The starting design is a 71-residue minibinder that lays two helices against a BadM/Rrf2 family transcriptional regulator from Chlorobiaceae.

Target: MKVLTKNTDYAIRALLSLGSANGGYLSARSIAGEQDIPYQFLRRLLQEMIRHGLVVSKEGAGGGFMLARNPHDIRVRELIEIFQGRVQVSECLFRKQICANRARCVLRHEIMRIEQVVEREFDNITIGKLLGDLEAANARSAHGCISSASTAGNGKDMKHETTGKTRQ

Starting binder: GSDDSEDEYYEALAKFNAQMDEALDDYEEAIKKTGGKDDKELKKAYERFEKQFDKATEKFDEFLEEYEARN

Binder M20, L24, F49 and F53 gather around the target's F41, while Y27, Y46, L24 and F49 meet its P38. Polar contacts flank this greasy center, including salt bridges to target K6 and R44. All structures and binding outcomes here are computed, and none has been measured in the lab.

Each variant alters the best design so far, called the parent. Swaps always refer to binder residues.

## Variant 1

F49 rests against target P38 and F41. Is the predicted effect of F49N on affinity positive, negative or null?

Result: Strongly negative. The model finds no convincing complex, probably because a small polar amide cannot replace a ring in this hydrophobic patch.

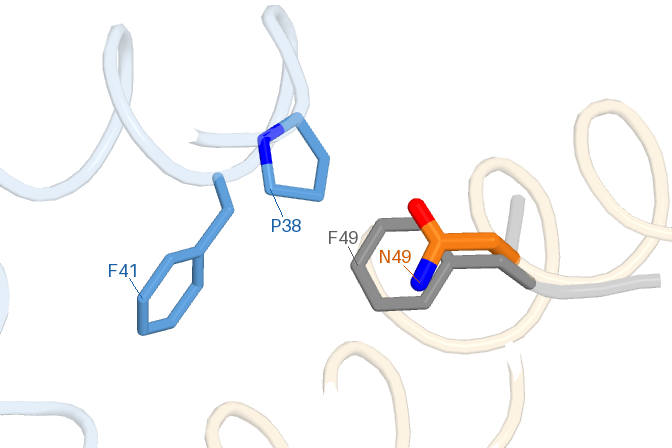
F49N on the parent's pose near target P38 and F41, with the old side chain gray, the new one orange and target residues blue. In every panel, a dashed line is a polar contact in that particular model; a bond that most other predictions lack is treated as absent in the text.

## Variant 2

E50 touches target Q40, D54 grazes it, and F53 spans target Q40, F41 and R44. Does predicted binding survive E50Q/F53L/D54F intact?

Result: No, it weakens sharply. No reliable pose emerges. Losing the broad F53 ring is a plausible cause, though the swaps are not separated.

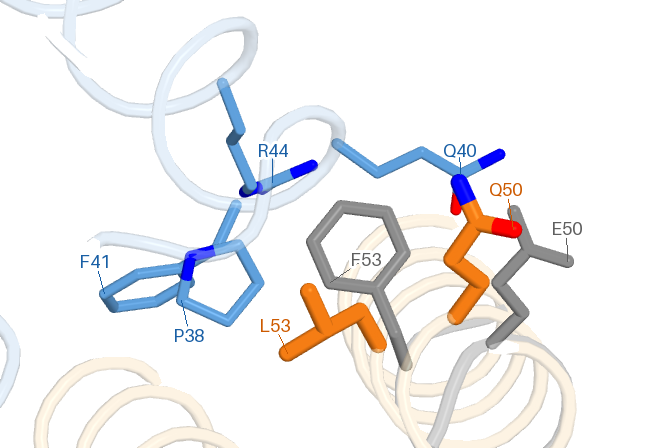
F53L and E50Q on the parent's pose, beside target Q40, F41 and R44.

## Variant 3

T57 just brushes target R44. Does T57S give the target a stronger predicted partner than the parent?

Result: No, a weaker one. The placement becomes uncertain, which so faint a contact does little to explain.

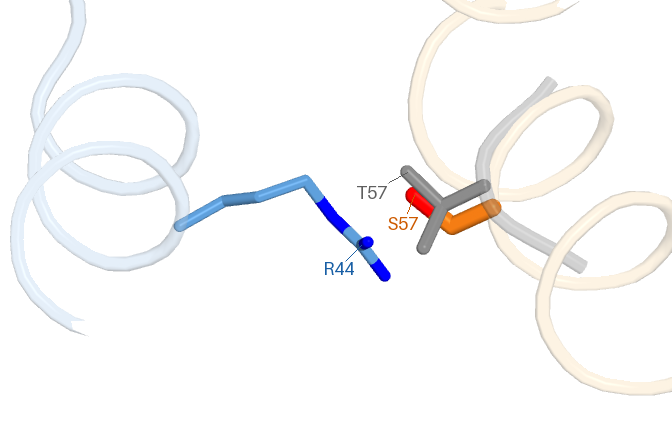
T57S beside target R44.

## Variant 4

L13 touches target Q84, and L24 sits among target K6, Y10, P38 and F41. D21 and E28 both engage target K6, and E28 hydrogen-bonds to target Y10. How does L13P/D21L/L24R/E28D affect predicted affinity?

Result: It falls steeply. No dependable pose remains. Proline may disrupt the helix, and arginine brings charge into the greasy center.

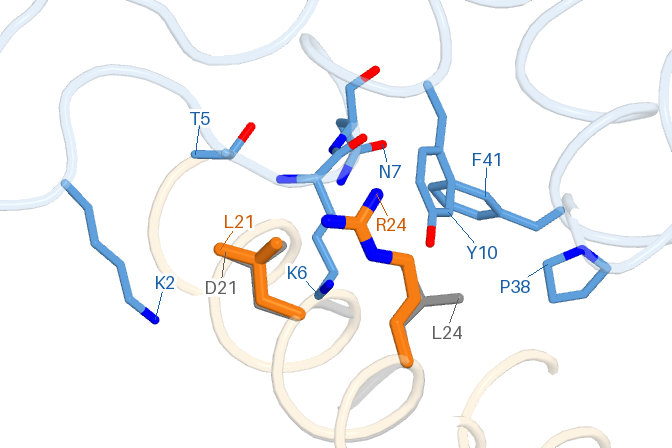
L24R and D21L on the parent's pose, near target K6, Y10, P38 and F41.

## Variant 5

D7 and I31 have no steady contacts, while E28 pairs with target K6 and Y10. Does modelled binding hold up under D7E/E28Y/I31R?

Result: Yes, and it improves, making this the parent. Y28 gives up the salt bridge but lies against target Y10, hydrogen-bonding to it and to the backbone of target D36. R31 forms a salt bridge with target D36, and E7 with target K96. The wider interface probably helps, but no swap can claim sole credit.

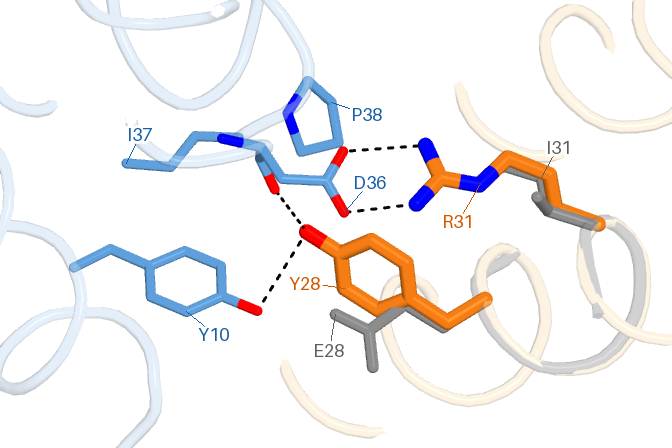
E28Y and I31R near target Y10 and D36, with the old binder laid onto the new pose.

## Variant 6

Y28 holds target Y10 and D36, K37 has no lasting contact, and F53 covers target Q40, F41 and R44. Should Y28N/K37M/F53Y make a stronger partner?

Result: No, a much weaker one is predicted. The model cannot place it reliably. Asparagine may be too short at 28, and a hydroxyl may crowd position 53.

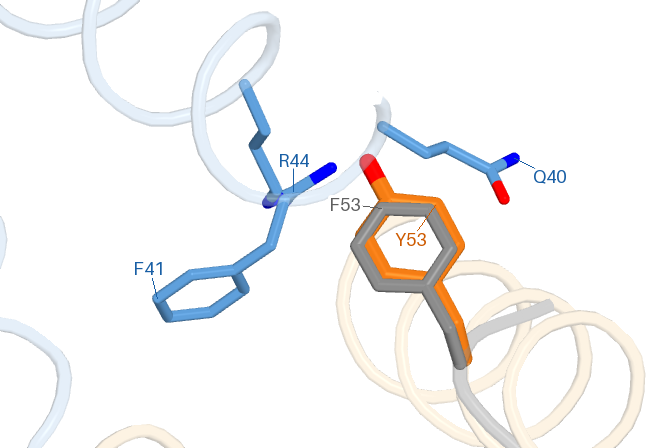
F53Y beside target Q40, F41 and R44.

## Variant 7

F16 leans on target R44. Is the computed effect of F16Y positive, negative or null?

Result: Positive, and the swap is carried forward. Y16 keeps the ring contact and adds a hydrogen bond to that arginine, the likely source of the gain.

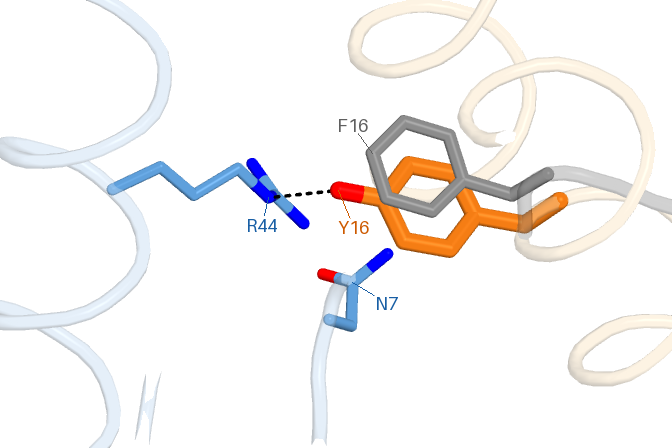
F16Y near target N7 and R44.

## Variant 8

M20, L24, Y46 and F49 together cover target P38 and F41. Does predicted binding survive M20K/L24F/Y46L/F49L?

Result: No, it drops sharply. No credible pose is found. Adding a charge while reshaping the neighboring side chains probably spoils the central fit.

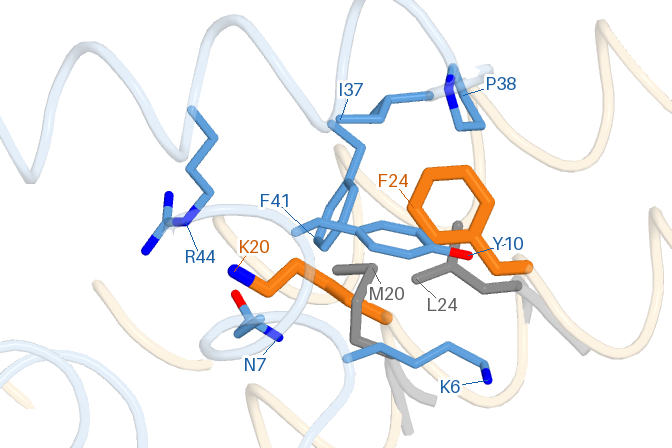
L24F and M20K on the parent's pose, near target K6, P38 and F41.

## Variant 9

Y28 lies against target Y10 and hydrogen-bonds to it and to the target's D36 backbone. Does Y28L yield a stronger modelled partner?

Result: No, a far weaker one. The docking turns uncertain. Tyrosine and the original glutamate both hydrogen-bond to target Y10, which leucine cannot, so hydrophobicity alone seems insufficient.

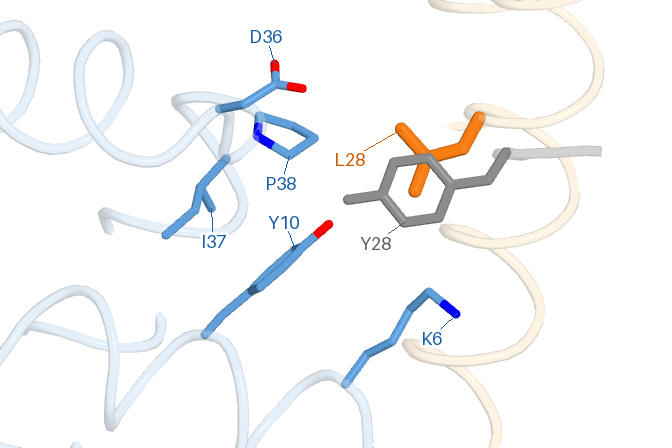
Y28L near target Y10 and D36.

## Variant 10

R31 pairs with target D36, Y46 touches target P38, and F53 spans target Q40, F41 and R44. Which way does R31Q/Y46I/F53L move predicted affinity?

Result: Far downward. The complex is no longer well defined, perhaps because a salt bridge and a central ring go together.

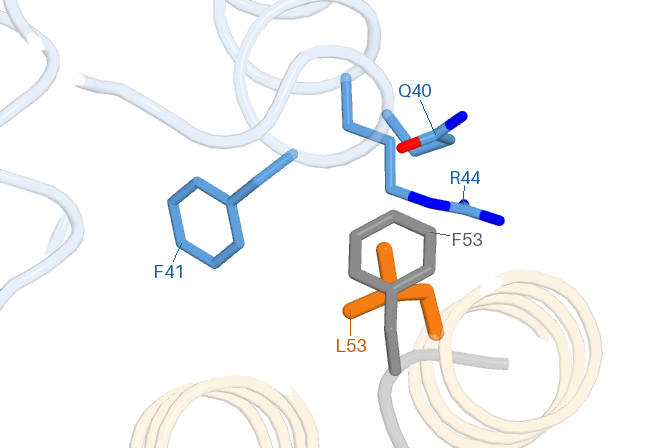
F53L beside target Q40, F41 and R44.

## Variant 11

F53 again starts against target Q40, F41 and R44. Does computed binding withstand F53V alone?

Result: No, it weakens greatly. V53 reaches only target R44, and binder D61 loses its salt bridge to that arginine. New contacts, from binder T57 to target R44 and binder Y10 to target R86, do not compensate. Valine appears too small to span the site.

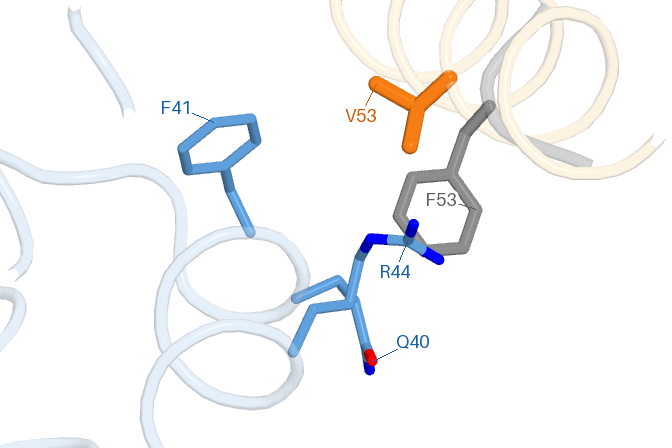
F53V beside target Q40, F41 and R44.

## Variant 12

E7 no longer has a steady contact. Binder Y10 touches target G85, and Y46 touches target P38. N17 meets target T5 and hydrogen-bonds to target N7 and the F83 backbone. Is E7G/Y10Q/N17D/Y46A expected to make a stronger partner?

Result: No, a much weaker one. No trustworthy pose results. One suspect is N17D, since aspartate cannot donate hydrogen bonds as asparagine does.

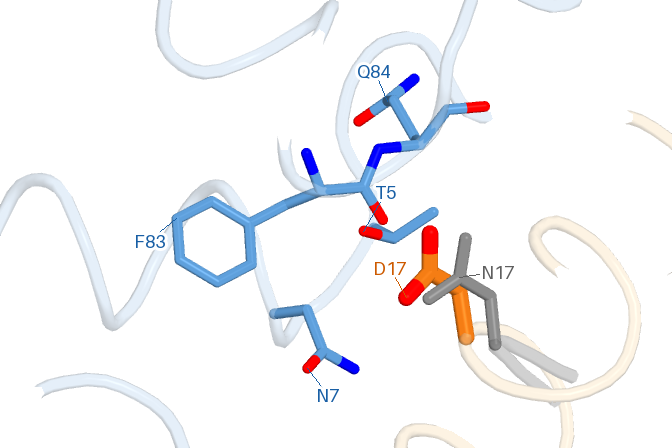
N17D on the parent's pose, near target T5, N7 and F83.

## Variant 13

E7 and A14 make no lasting contacts, while Y27 and Y46 both touch target P38. What is the predicted effect of E7R/A14I/Y27A/Y46Q?

Result: Strongly negative. The binder's position is unresolved. Removing both rings may leave the target's proline too exposed.

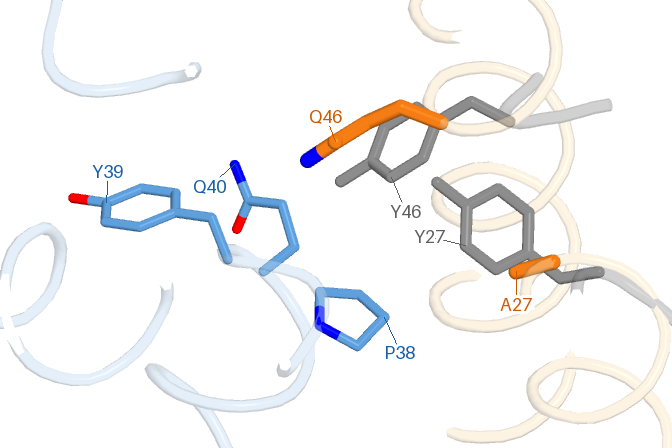
Y46Q and Y27A near target P38, Y39 and Q40.

## Variant 14

T34 has no steady contact, Y46 touches target P38, D54 grazes target Q40, and T57 now rests on target R44. Does modelled binding survive T34A/Y46S/D54N/T57S?

Result: Yes, it improves, and this becomes the parent. A34, N54 and S57 behave much like their predecessors, S46 loses the proline, and a salt bridge from binder E11 to target K96 disappears. These contacts do not explain the gain. Y46 is evidently dispensable here, and T57S, unfavorable alone earlier, is accepted in this setting.

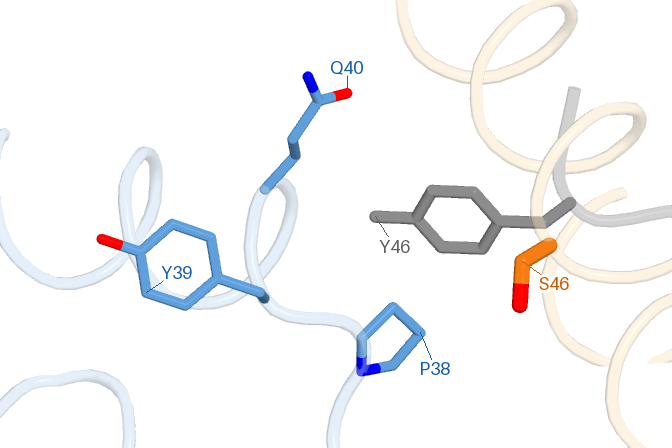
Y46S near target P38, Y39 and Q40.

## Variant 15

G1, K37 and E66 have no steady hold on the target. Does G1S/K37G/E66D give a stronger predicted partner?

Result: No, a roughly equivalent one, so the parent stays. The replacements make no steady contacts either, which probably explains the tolerance.

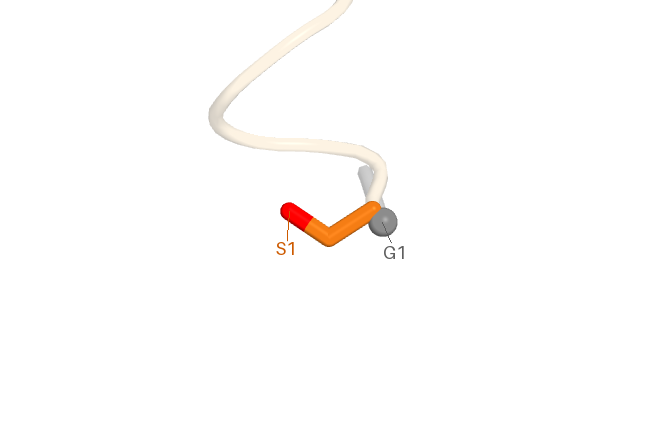
G1S, with no target residue close enough to draw.

## Variant 16

E50 touches target Q40, while Q19 and E66 lack stable contacts. Is the computed effect of Q19D/E50L/E66D positive, negative or null?

Result: Essentially null, and the parent is kept. L50 still touches target Q40, suggesting that this contact needs no charge. Binder N17 gains a hydrogen bond to target T5 without evident benefit.

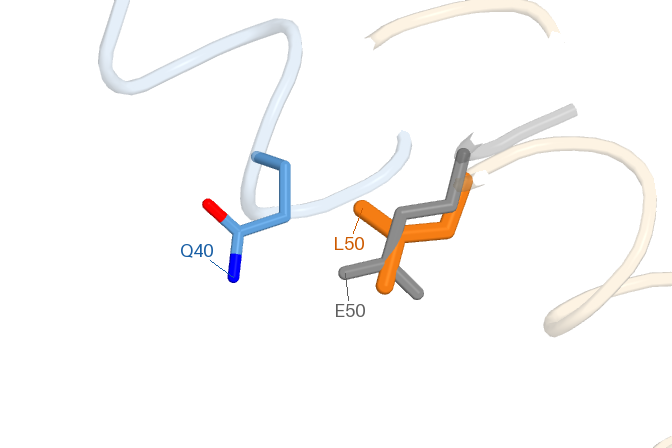
E50L beside target Q40.

## Variant 17

E7 skims target K96, Y16 hydrogen-bonds to target R44, F49 meets target P38 and F41, and E50 touches target Q40. Does predicted binding come through E7L/Y16R/F49Y/E50Q intact?

Result: No, it weakens severely. No clear pose is found. R16 may repel the target's arginine, and Y49 could push a hydroxyl into the hydrophobic center.

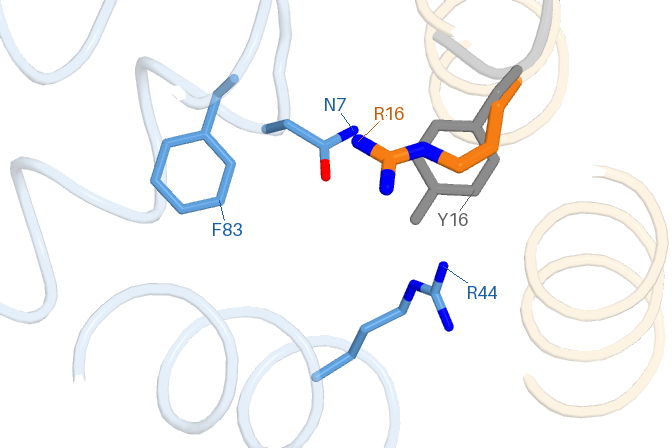
Y16R on the parent's pose, near target N7, R44 and F83.

## Variant 18

A14 has no steady contact, D25 forms a salt bridge with target K6, and F53 covers target Q40, F41 and R44. Should A14E/D25Y/F53Y make a stronger partner?

Result: No, the prediction is far weaker. The model settles on no firm arrangement. Either the lost charge pair or the extra hydroxyl at 53 could be responsible.

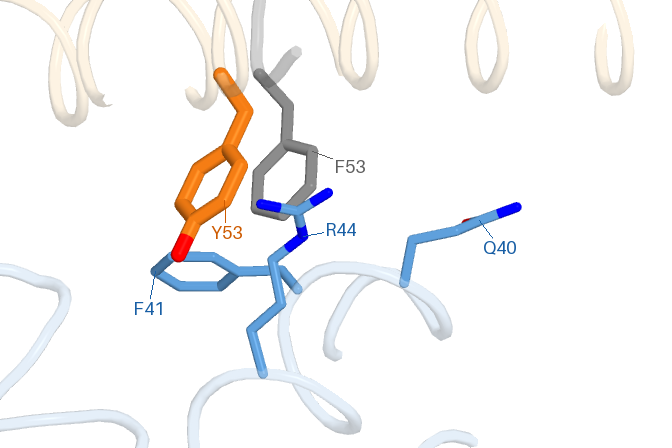
F53Y near target Q40, F41 and R44.

## What the target wants

The best design is variant 14, carrying D7E/F16Y/E28Y/I31R/T34A/Y46S/D54N/T57S. It has a confidently modelled interface and is predicted to bind far better than the start.

Final binder: GSDDSEEEYYEALAKYNAQMDEALDDYYEARKKAGGKDDKELKKASERFEKQFNKASEKFDEFLEEYEARN

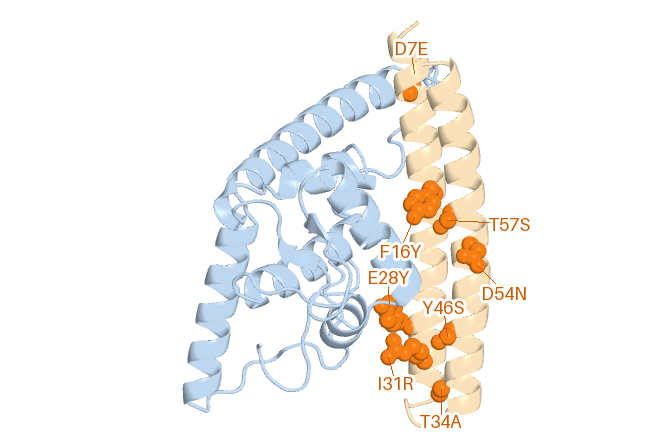
The final complex, with the target pale blue, the binder pale orange and side chains changed from the start as orange spheres.

The predictions favor a close-fitting hydrophobic center over target P38 and F41. Phenylalanines at binder positions 49 and 53 have support from single swaps, while M20, L24 and Y27 were changed only in groups.

Around that center, they favor side chains that reach polar partners. The clearest cases are tyrosine at 16 for target R44, and tyrosine at 28 for target Y10 and the D36 backbone. The best design also pairs R31 with target D36, D21 and D25 with target K6, D61 with target R44, and N17 with target N7 and the F83 backbone.

Positions 46 and 50 look more forgiving, as do those away from the interface. The predictions argue against shrinking the central rings, putting charged or polar groups in the greasy center, and giving up the hydrogen bonds at position 28.